An antibody Fv against a Hydrogenobacter thermophilus nucleoid-associated protein

A phenylalanine at the very end of the chain is the most distinctive residue of this site on a nucleoid-associated protein from Hydrogenobacter thermophilus. It closes a glycine-rich tail that follows a helix. Every structure and binding outcome here is computed, and none has been measured.

Target sequence: MNIAELIKSLKGFEGLLESLKDELRQRREMIQKDDLTIVFNGLGEVLEIKCSQDVKFGDIRNTLMELLNQAQDISRDMMMQAIKKRFGGILGF

Starting antibody: VH: EVQLVESGGGLVKPGGSLKLSCAASGFTFSDYFMSWVRQSPEKRLEWVAEVLPFGSFKYYPDTLTGRFTISRDNAKNTLYLEMTSLRSEDTAMYYCASSLIGVIYWGQGTLVTVSA VL: DIVMTQSPSSLAVSVGEKVTMSCRSSQSLLDGIFGIILLAWFQQKPGQSPKMLIYWASIRSSGVPDRFTGSGSGTDFTLTISSVQAEDLAVYYCKQSKDGPTFGGGTKLEIK

Predicted starting complex, target first:
Amino acid sequence: MNIAELIKSLKGFEGLLESLKDELRQRREMIQKDDLTIVFNGLGEVLEIKCSQDVKFGDIRNTLMELLNQAQDISRDMMMQAIKKRFGGILGF
Amino acid sequence: EVQLVESGGGLVKPGGSLKLSCAASGFTFSDYFMSWVRQSPEKRLEWVAEVLPFGSFKYYPDTLTGRFTISRDNAKNTLYLEMTSLRSEDTAMYYCASSLIGVIYWGQGTLVTVSA
Amino acid sequence: DIVMTQSPSSLAVSVGEKVTMSCRSSQSLLDGIFGIILLAWFQQKPGQSPKMLIYWASIRSSGVPDRFTGSGSGTDFTLTISSVQAEDLAVYYCKQSKDGPTFGGGTKLEIK
Repeated sequence: MNIAELIKSLKGFEGLLESLKDELRQRREMIQKDDLTIVFNGLGEVLEIKCSQDVKFGDIRNTLMELLNQAQDISRDMMMQAIKKRFGGILGF
Repeated sequence: EVQLVESGGGLVKPGGSLKLSCAASGFTFSDYFMSWVRQSPEKRLEWVAEVLPFGSFKYYPDTLTGRFTISRDNAKNTLYLEMTSLRSEDTAMYYCASSLIGVIYWGQGTLVTVSA
Repeated sequence: DIVMTQSPSSLAVSVGEKVTMSCRSSQSLLDGIFGIILLAWFQQKPGQSPKMLIYWASIRSSGVPDRFTGSGSGTDFTLTISSVQAEDLAVYYCKQSKDGPTFGGGTKLEIK
């Protein structure tokens, strides 16, 4: 069962979805590895990439890909956490 | 077919440590919340830990303060529970559970016995 | 913590009889927006792990026979087995998922 499909089937959902999106857009998370830092929000939007001025792209390419994928994973979990908090635990155990 | 297979249980002395594993198959592991639930010799069920699908958030009952750590490795389809400072009251069958709305899968359990 | 209290602790019935068991929560399990009741019932047969029978107080899980019915609201919940079968020998647990999931103490069903 797809989480998005289930949420859409709940009555009264649309107004709550906009409030949820607004909350997630306002959140800020930061992850870093080596000289790279990624700042992103709960919608998975990357807001800032910070890097040391001594670092060449060829040296950071794999770390950047790793951090961008990690930011996506964390943002998906942030969405699930926000849903769980708002709807009294309809997700999870 | 869905399978959850726990391992790593055994006998341990008070103050000891154990790390439990749960191997998952037959479903898309990264879609599911994962939990540990234990059952005492008196048959009382107690939720022990939960981790969200990508491992970013973890939850524990207040009574298990700092002694247990849940984690998951989605590349290996494996859930873990690291237990430290074990006490006799931690003696139980430890079940791995996966959950989504309307669905909960359980493993067969692994026995942890804490005794001097 | 939300305390879950089950009664009776055990009961024995003959095959074909109707069984009712209750579960009470220390707080309402009603979600405030959608009216979803965050209560589930589990069956644990001897030597087996638990299996979810009912979620959201009244919705049967896939493959659960129609003889199992969940009902109730607020803080008082009932699991009913309309015509008990021999394979229903088990301990039945309720669980809330509103705030850090907690289980009731169980009701043991025996078959005479």

Numbering runs sequentially along each chain. Antibody residues are marked VH or VL, and unmarked residues belong to the target. In the starting model, Phe93 sits between the two variable domains, VH CDR-H2 lies along the helix around Asp77, and VL CDR-L1 meets a hydrophobic patch around Leu16 and Phe87. Each design is made from, and compared with, the best so far, called the template.

1. With VH Ser99Lys and VL Ile33Leu introduced, predicted affinity falls. In CDR-H3, VH Ser99 touches Gly92 and hydrogen-bonds to the Phe93 backbone, whereas lysine only grazes the tail. Phe93 leaves VH Ser35 and VH Val37 for VL contacts, suggesting that the long side chain displaces it. VL Leu33 keeps Leu16 and adds Phe87.

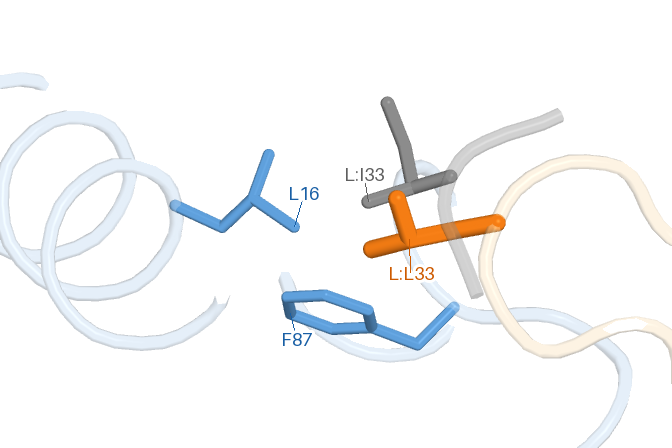
VL Ile33Leu beside Leu16 and Phe87, with the old side chain gray, the new one orange and target residues blue. Each close-up shows one of several predicted models, with close polar atoms joined by dashes; the text counts only contacts that most of the models share.

2. The design carrying VL Asp31Gln, VL Ile33Glu and VL Phe34Val is predicted to outperform the template. All three CDR-L1 positions now contact Arg86, and the glutamate trades a Leu16 contact for a salt bridge to it. Valine keeps Leu16 and Phe87 but loses the phenylalanine's reach to Leu10 and Phe13. Charge pairing is a plausible contributor, though no replacement is tested alone. This becomes the template.

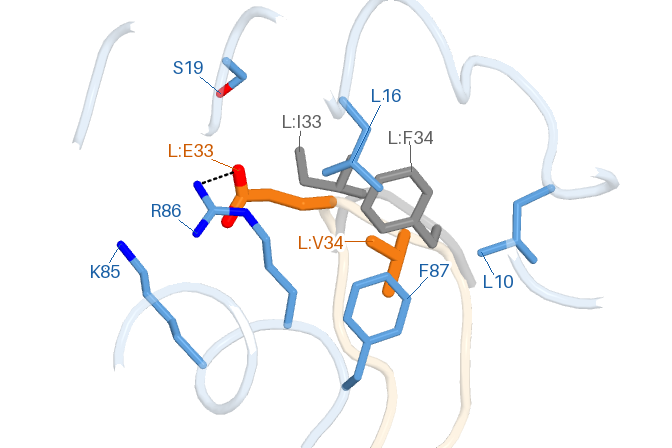
VL Phe34Val and VL Ile33Glu near Leu16, Arg86 and Phe87, with the old binder laid onto the new pose.

3. Relative to the template, VL Leu38Glu with VL Pro101Ile shows essentially no change in predicted affinity. The CDR-L1 glutamate gives up the leucine's contact with Phe87 but hydrogen-bonds to the Gly89 backbone, perhaps an even exchange. In CDR-L3, isoleucine rests against Phe93 as proline does. Neither is kept.

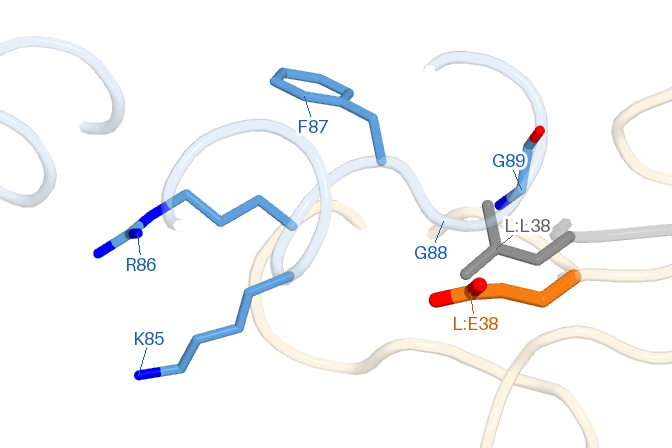
VL Leu38Glu beside Phe87, Gly88 and Gly89.

4. With VH Phe54Asp and VL Val34Ile, the modelled complex weakens sharply, and no reliable binding geometry emerges. In the template, VH Phe54 lies against Asp73, Arg76 and Asp77, while VL Val34 touches Leu16, Arg86 and Phe87. Removing a ring and placing a carboxylate near two aspartates seems more disruptive than lengthening a valine, but no new contacts can confirm that.

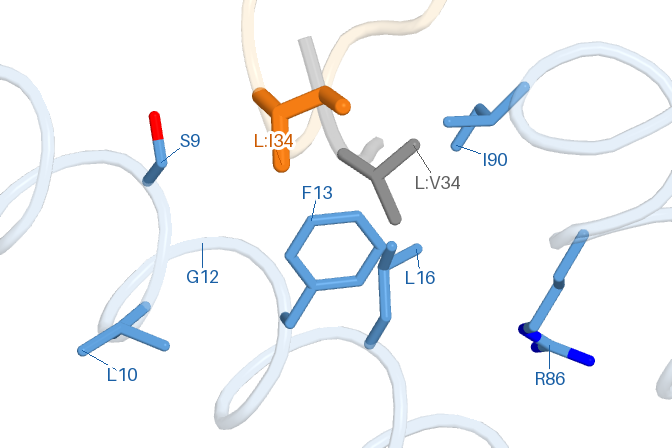
VL Val34Ile, with Leu10, Phe13, Leu16 and Arg86 of the target.

5. Next come VH Pro53His and VL Gln31Tyr, and this design is expected to bind about as strongly as the template. Histidine keeps the proline's Met80 contact and adds a main-chain hydrogen bond to Asp77. Tyrosine retains Arg86, bonds to its backbone and reaches Phe87. The pose shifts, however, and losses elsewhere, including VH Phe33 against Lys84, may cancel these gains. The template stands.

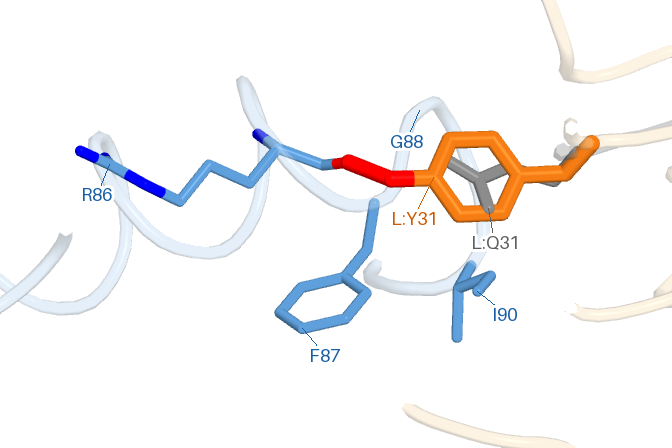
VL Gln31Tyr near Arg86 and Phe87, with the old binder laid onto the new pose.

6. With VH Phe57Leu and VH Ile101Leu in place, predicted affinity rises. VH Leu57 keeps the Asp77 and Met78 contacts and adds a main-chain hydrogen bond to Asp77. In CDR-H3, VH Leu101 retains Leu91 and gives up packing against Ile3 and Ile90, but pairs backbone to backbone with Ile90. Better main-chain pairing may explain the gain, and both replacements are carried forward.

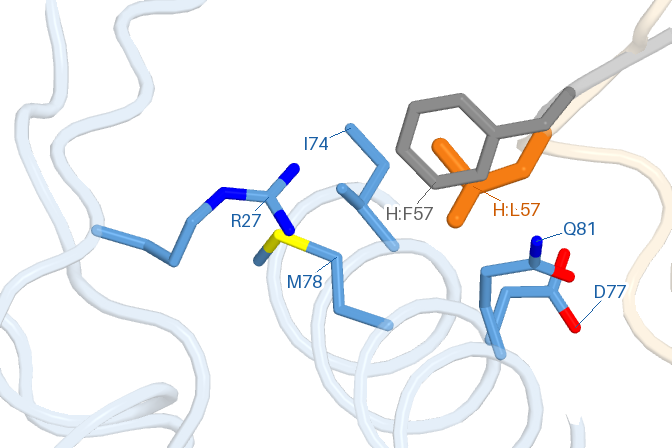
VH Phe57Leu near Asp77, Met78 and Gln81.

7. The design combining VH Ser56Asn, VH Ala97Trp and VH Gly102Tyr is predicted to underperform the template. Asparagine keeps the serine's main-chain bond to Asp77 but no longer packs against it. VH Tyr102 preserves the backbone pairing with Ile90. Tryptophan touches Phe93 as alanine does, yet VH Trp106 loses that contact, so the pocket may be overcrowded.

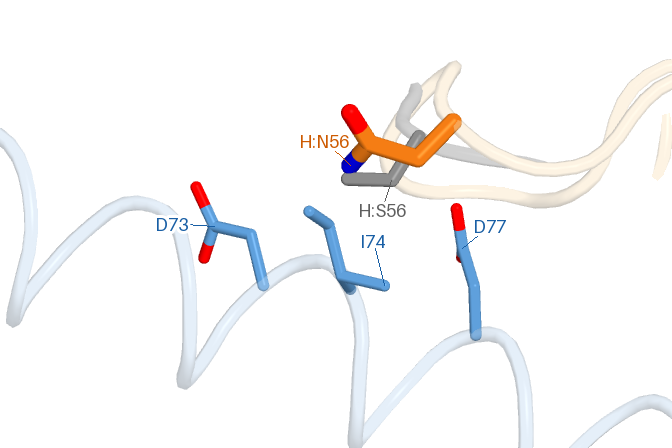
VH Ser56Asn beside Asp73, Ile74 and Asp77.

8. Against the template, VH Phe54Ser with VH Leu57Phe shows a loss of predicted affinity. Serine adds a hydrogen bond to Asp77 but loses the ring's contact with Arg76. The restored VH Phe57 reaches Gln81, while the main-chain bonds from VH positions 55 and 57 to Asp77 disappear. The new polar contact apparently cannot make up for these losses.

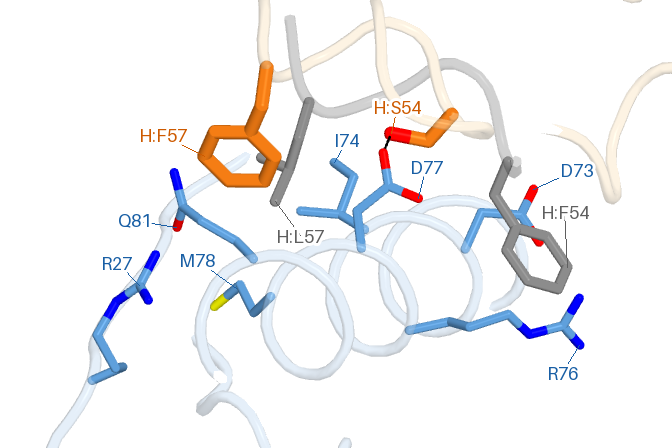
VH Phe54Ser and VH Leu57Phe near Asp73, Arg76, Asp77, Met78 and Gln81.

9. Owing to VH Leu52Phe, VH Ser56Asn and VL Tyr55Phe together, the modelled complex weakens. VH Phe52 keeps the leucine's contacts with Asp77, Met80 and Gln81, and the framework residue VL Phe55 still meets Ile3 and Ile90. Asparagine again loses packing against Asp77. That makes it a suspect, although the contacts change too little to settle the matter.

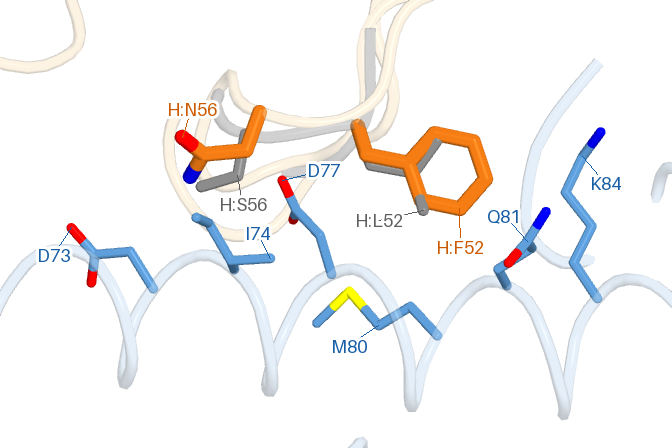
VH Leu52Phe and VH Ser56Asn near Ile74, Asp77, Met80 and Gln81.

10. VH Phe33Trp, VH Pro53Tyr and VH Ser56His come next, and this design is expected to bind far more weakly than the template. In CDR-H1, tryptophan gains Gln81 but loses Gly92. Tyrosine engages Met80 and bonds to Asp77 through its backbone, while histidine leaves Asp77 for Gln70 and Asp73. The main-chain bonds from VH positions 55, 56 and 57 to Asp77 all vanish, suggesting that the added bulk unseats the loop.

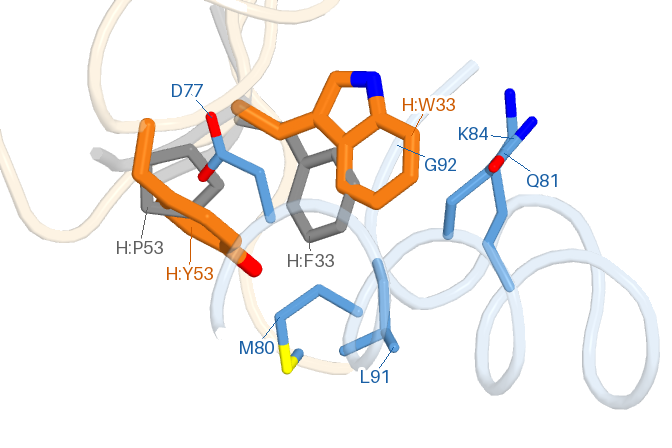
VH Phe33Trp and VH Pro53Tyr near Asp77, Met80, Gln81, Lys84 and Leu91.

11. With VH Ser35Gly and VL Tyr55Asn introduced, predicted affinity drops steeply. The serine lines the Phe93 pocket and the tyrosine covers Ile3 and Ile90, but neither smaller residue holds a lasting contact. VH Val37 and VH Trp106 also lose Phe93. Stripping away this supporting surface probably loosens the tail.

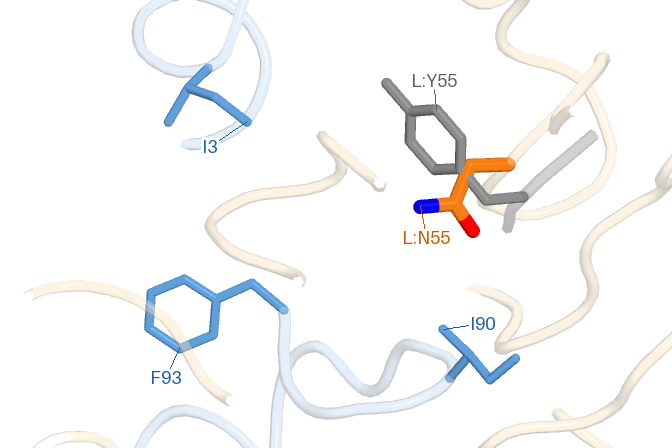
VL Tyr55Asn with Ile3, Ile90 and Phe93.

12. The design carrying VH Phe54Ala and VH Gly55Arg is predicted to fall short of the template. Arginine forms a salt bridge with Asp73, and both positions keep their main-chain bonds to Asp77. Alanine, however, packs only against Asp73. The charge pair seems not to repay the loss of the ring, or of glycine's freedom in this loop.

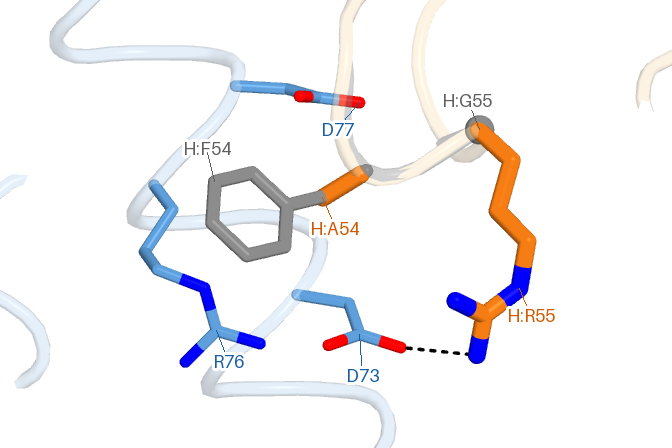
VH Phe54Ala and VH Gly55Arg beside Asp73, Arg76 and Asp77.

13. Compared with the template, VH Leu52Phe with VH Tyr59Lys shows about the same predicted affinity. Phenylalanine again reproduces the leucine's contacts. Lysine only brushes Gln81, which the tyrosine packs against, but VH Ser56 gains hydrogen bonds to Asp77 and the Asp73 backbone. VH Phe52 thus looks tolerable, pointing to its partners in design 9. Neither replacement is kept.

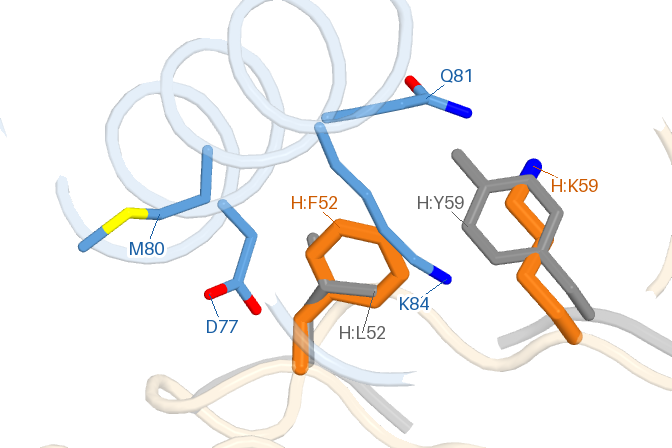
VH Leu52Phe and VH Tyr59Lys near Asp77, Met80, Gln81 and Lys84.

14. With VH Phe54Leu, VH Tyr59Arg and VL Lys95Arg, the modelled complex weakens. Leucine keeps all the partners of VH Phe54, so those contacts do not explain the result. VH Arg59 gives up Gln81 and brings a positive charge close to Lys84. In CDR-L3, VL Arg95 still touches Phe93 but lacks the lysine's hydrogen bond to its backbone. Either arginine could be costly.

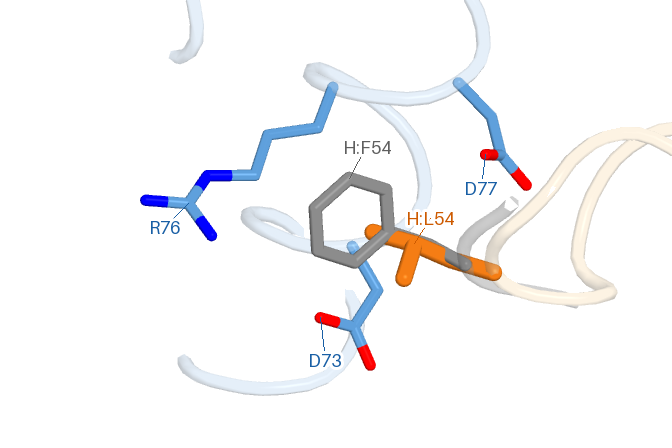
VH Phe54Leu beside Asp73, Arg76 and Asp77.

15. A design with VH Phe33Ile, VH Ser56Pro and VL Pro101Asp is expected to bind more weakly than the template. Isoleucine loses Met80 and only skims Lys84, Leu91 and Gly92. Proline has no amide hydrogen to offer Asp77, and that bond goes. Aspartate scarcely reaches Phe93, and VH Glu50 loses its bond to the Phe93 backbone. Both helix and tail appear less well held.

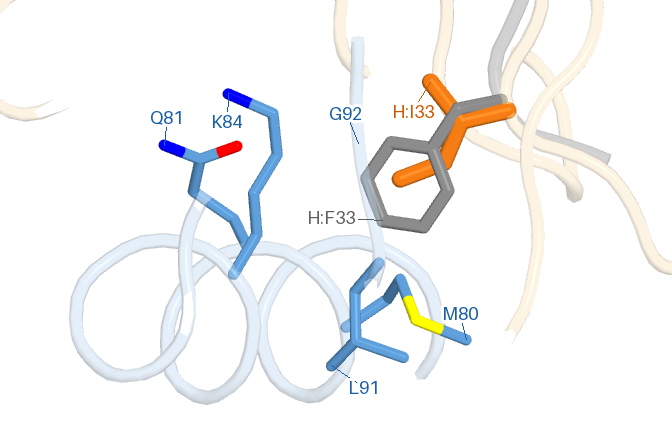
VH Phe33Ile near Met80, Lys84, Leu91 and Gly92.

16. With VH Leu57Tyr and VL Gly35Asn introduced, predicted affinity increases. Tyrosine loses the leucine's main-chain bond to Asp77 but spans Asp77, Met78 and Gln81. The pose shifts, and VH Ser56 gains a side-chain hydrogen bond to Asp77. VL position 35 has no persistent target contact before or after, so any effect is presumably indirect. Phenylalanine reaches the same residues in design 8, so coverage alone cannot explain the gain. This becomes the template.

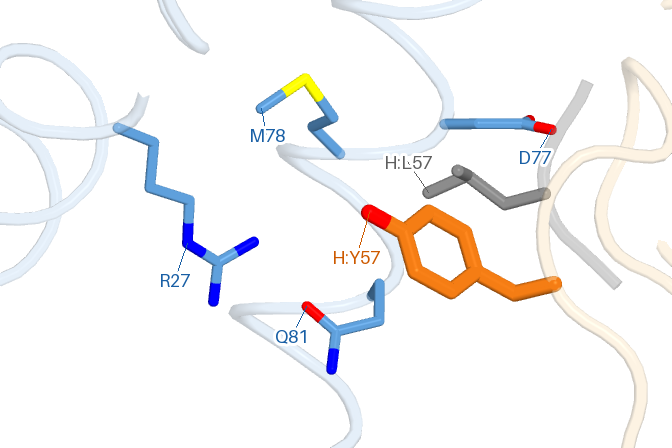
VH Leu57Tyr near Asp77, Met78 and Gln81.

17. The design carrying VH Ser35Ile, VH Leu52Ile and VL Leu38Phe is predicted to bind less well than the template. VH Ile35 still touches Phe93, VH Ile52 adds Asp77 to Met80 and Gln81, and VL Phe38 trades Ile90 for Phe87 and Gly88. VH Leu101 loses its backbone pairing with Leu91, so the larger side chains may nudge the tail out of position.

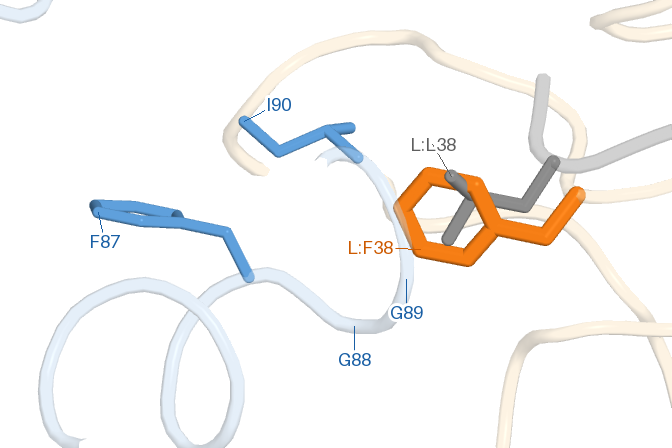
VL Leu38Phe near Phe87, Gly88, Gly89 and Ile90.

Design 16 is the best overall, with a confidently modelled interface and far better predicted binding than the start. It carries VH Phe57Tyr, VH Ile101Leu, VL Asp31Gln, VL Ile33Glu, VL Phe34Val and VL Gly35Asn.

Final antibody: VH: EVQLVESGGGLVKPGGSLKLSCAASGFTFSDYFMSWVRQSPEKRLEWVAEVLPFGSYKYYPDTLTGRFTISRDNAKNTLYLEMTSLRSEDTAMYYCASSLLGVIYWGQGTLVTVSA VL: DIVMTQSPSSLAVSVGEKVTMSCRSSQSLLQGEVNIILLAWFQQKPGQSPKMLIYWASIRSSGVPDRFTGSGSGTDFTLTISSVQAEDLAVYYCKQSKDGPTFGGGTKLEIK

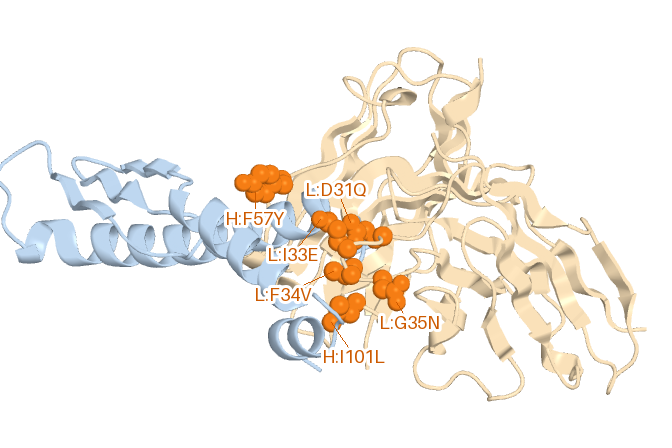
The final complex, with the target pale blue, the binder pale orange and side chains that differ from the start as orange spheres.

Because the replacements come in groups, the preferences at single positions are inferences. The predictions favor a snug pocket for Phe93, with small VH Ser35, VH Ala97 and VH Ser99 among hydrophobic framework residues, and VH Glu50 and VL Lys95 bonding to its backbone. VH Glu50 also pairs with Lys84. The rest of the tail suits aromatic VH Phe33 and backbone pairing from VH Leu101.

Along the helix, they favor a CDR-H2 loop whose main chain bonds to Asp77, with VH Phe54, VH Gly55 and VH Ser56 retained and VH Tyr57 over Met78 and Gln81. In CDR-L1, they favor acidic VL Glu33 facing Arg86, beside polar VL Gln31 and compact, hydrophobic VL Val34.

The models argue against crowding or hollowing the Phe93 pocket, replacing VH Phe54 (especially with an acid), putting larger residues or proline at VH position 56, and bringing arginine close to Lys84.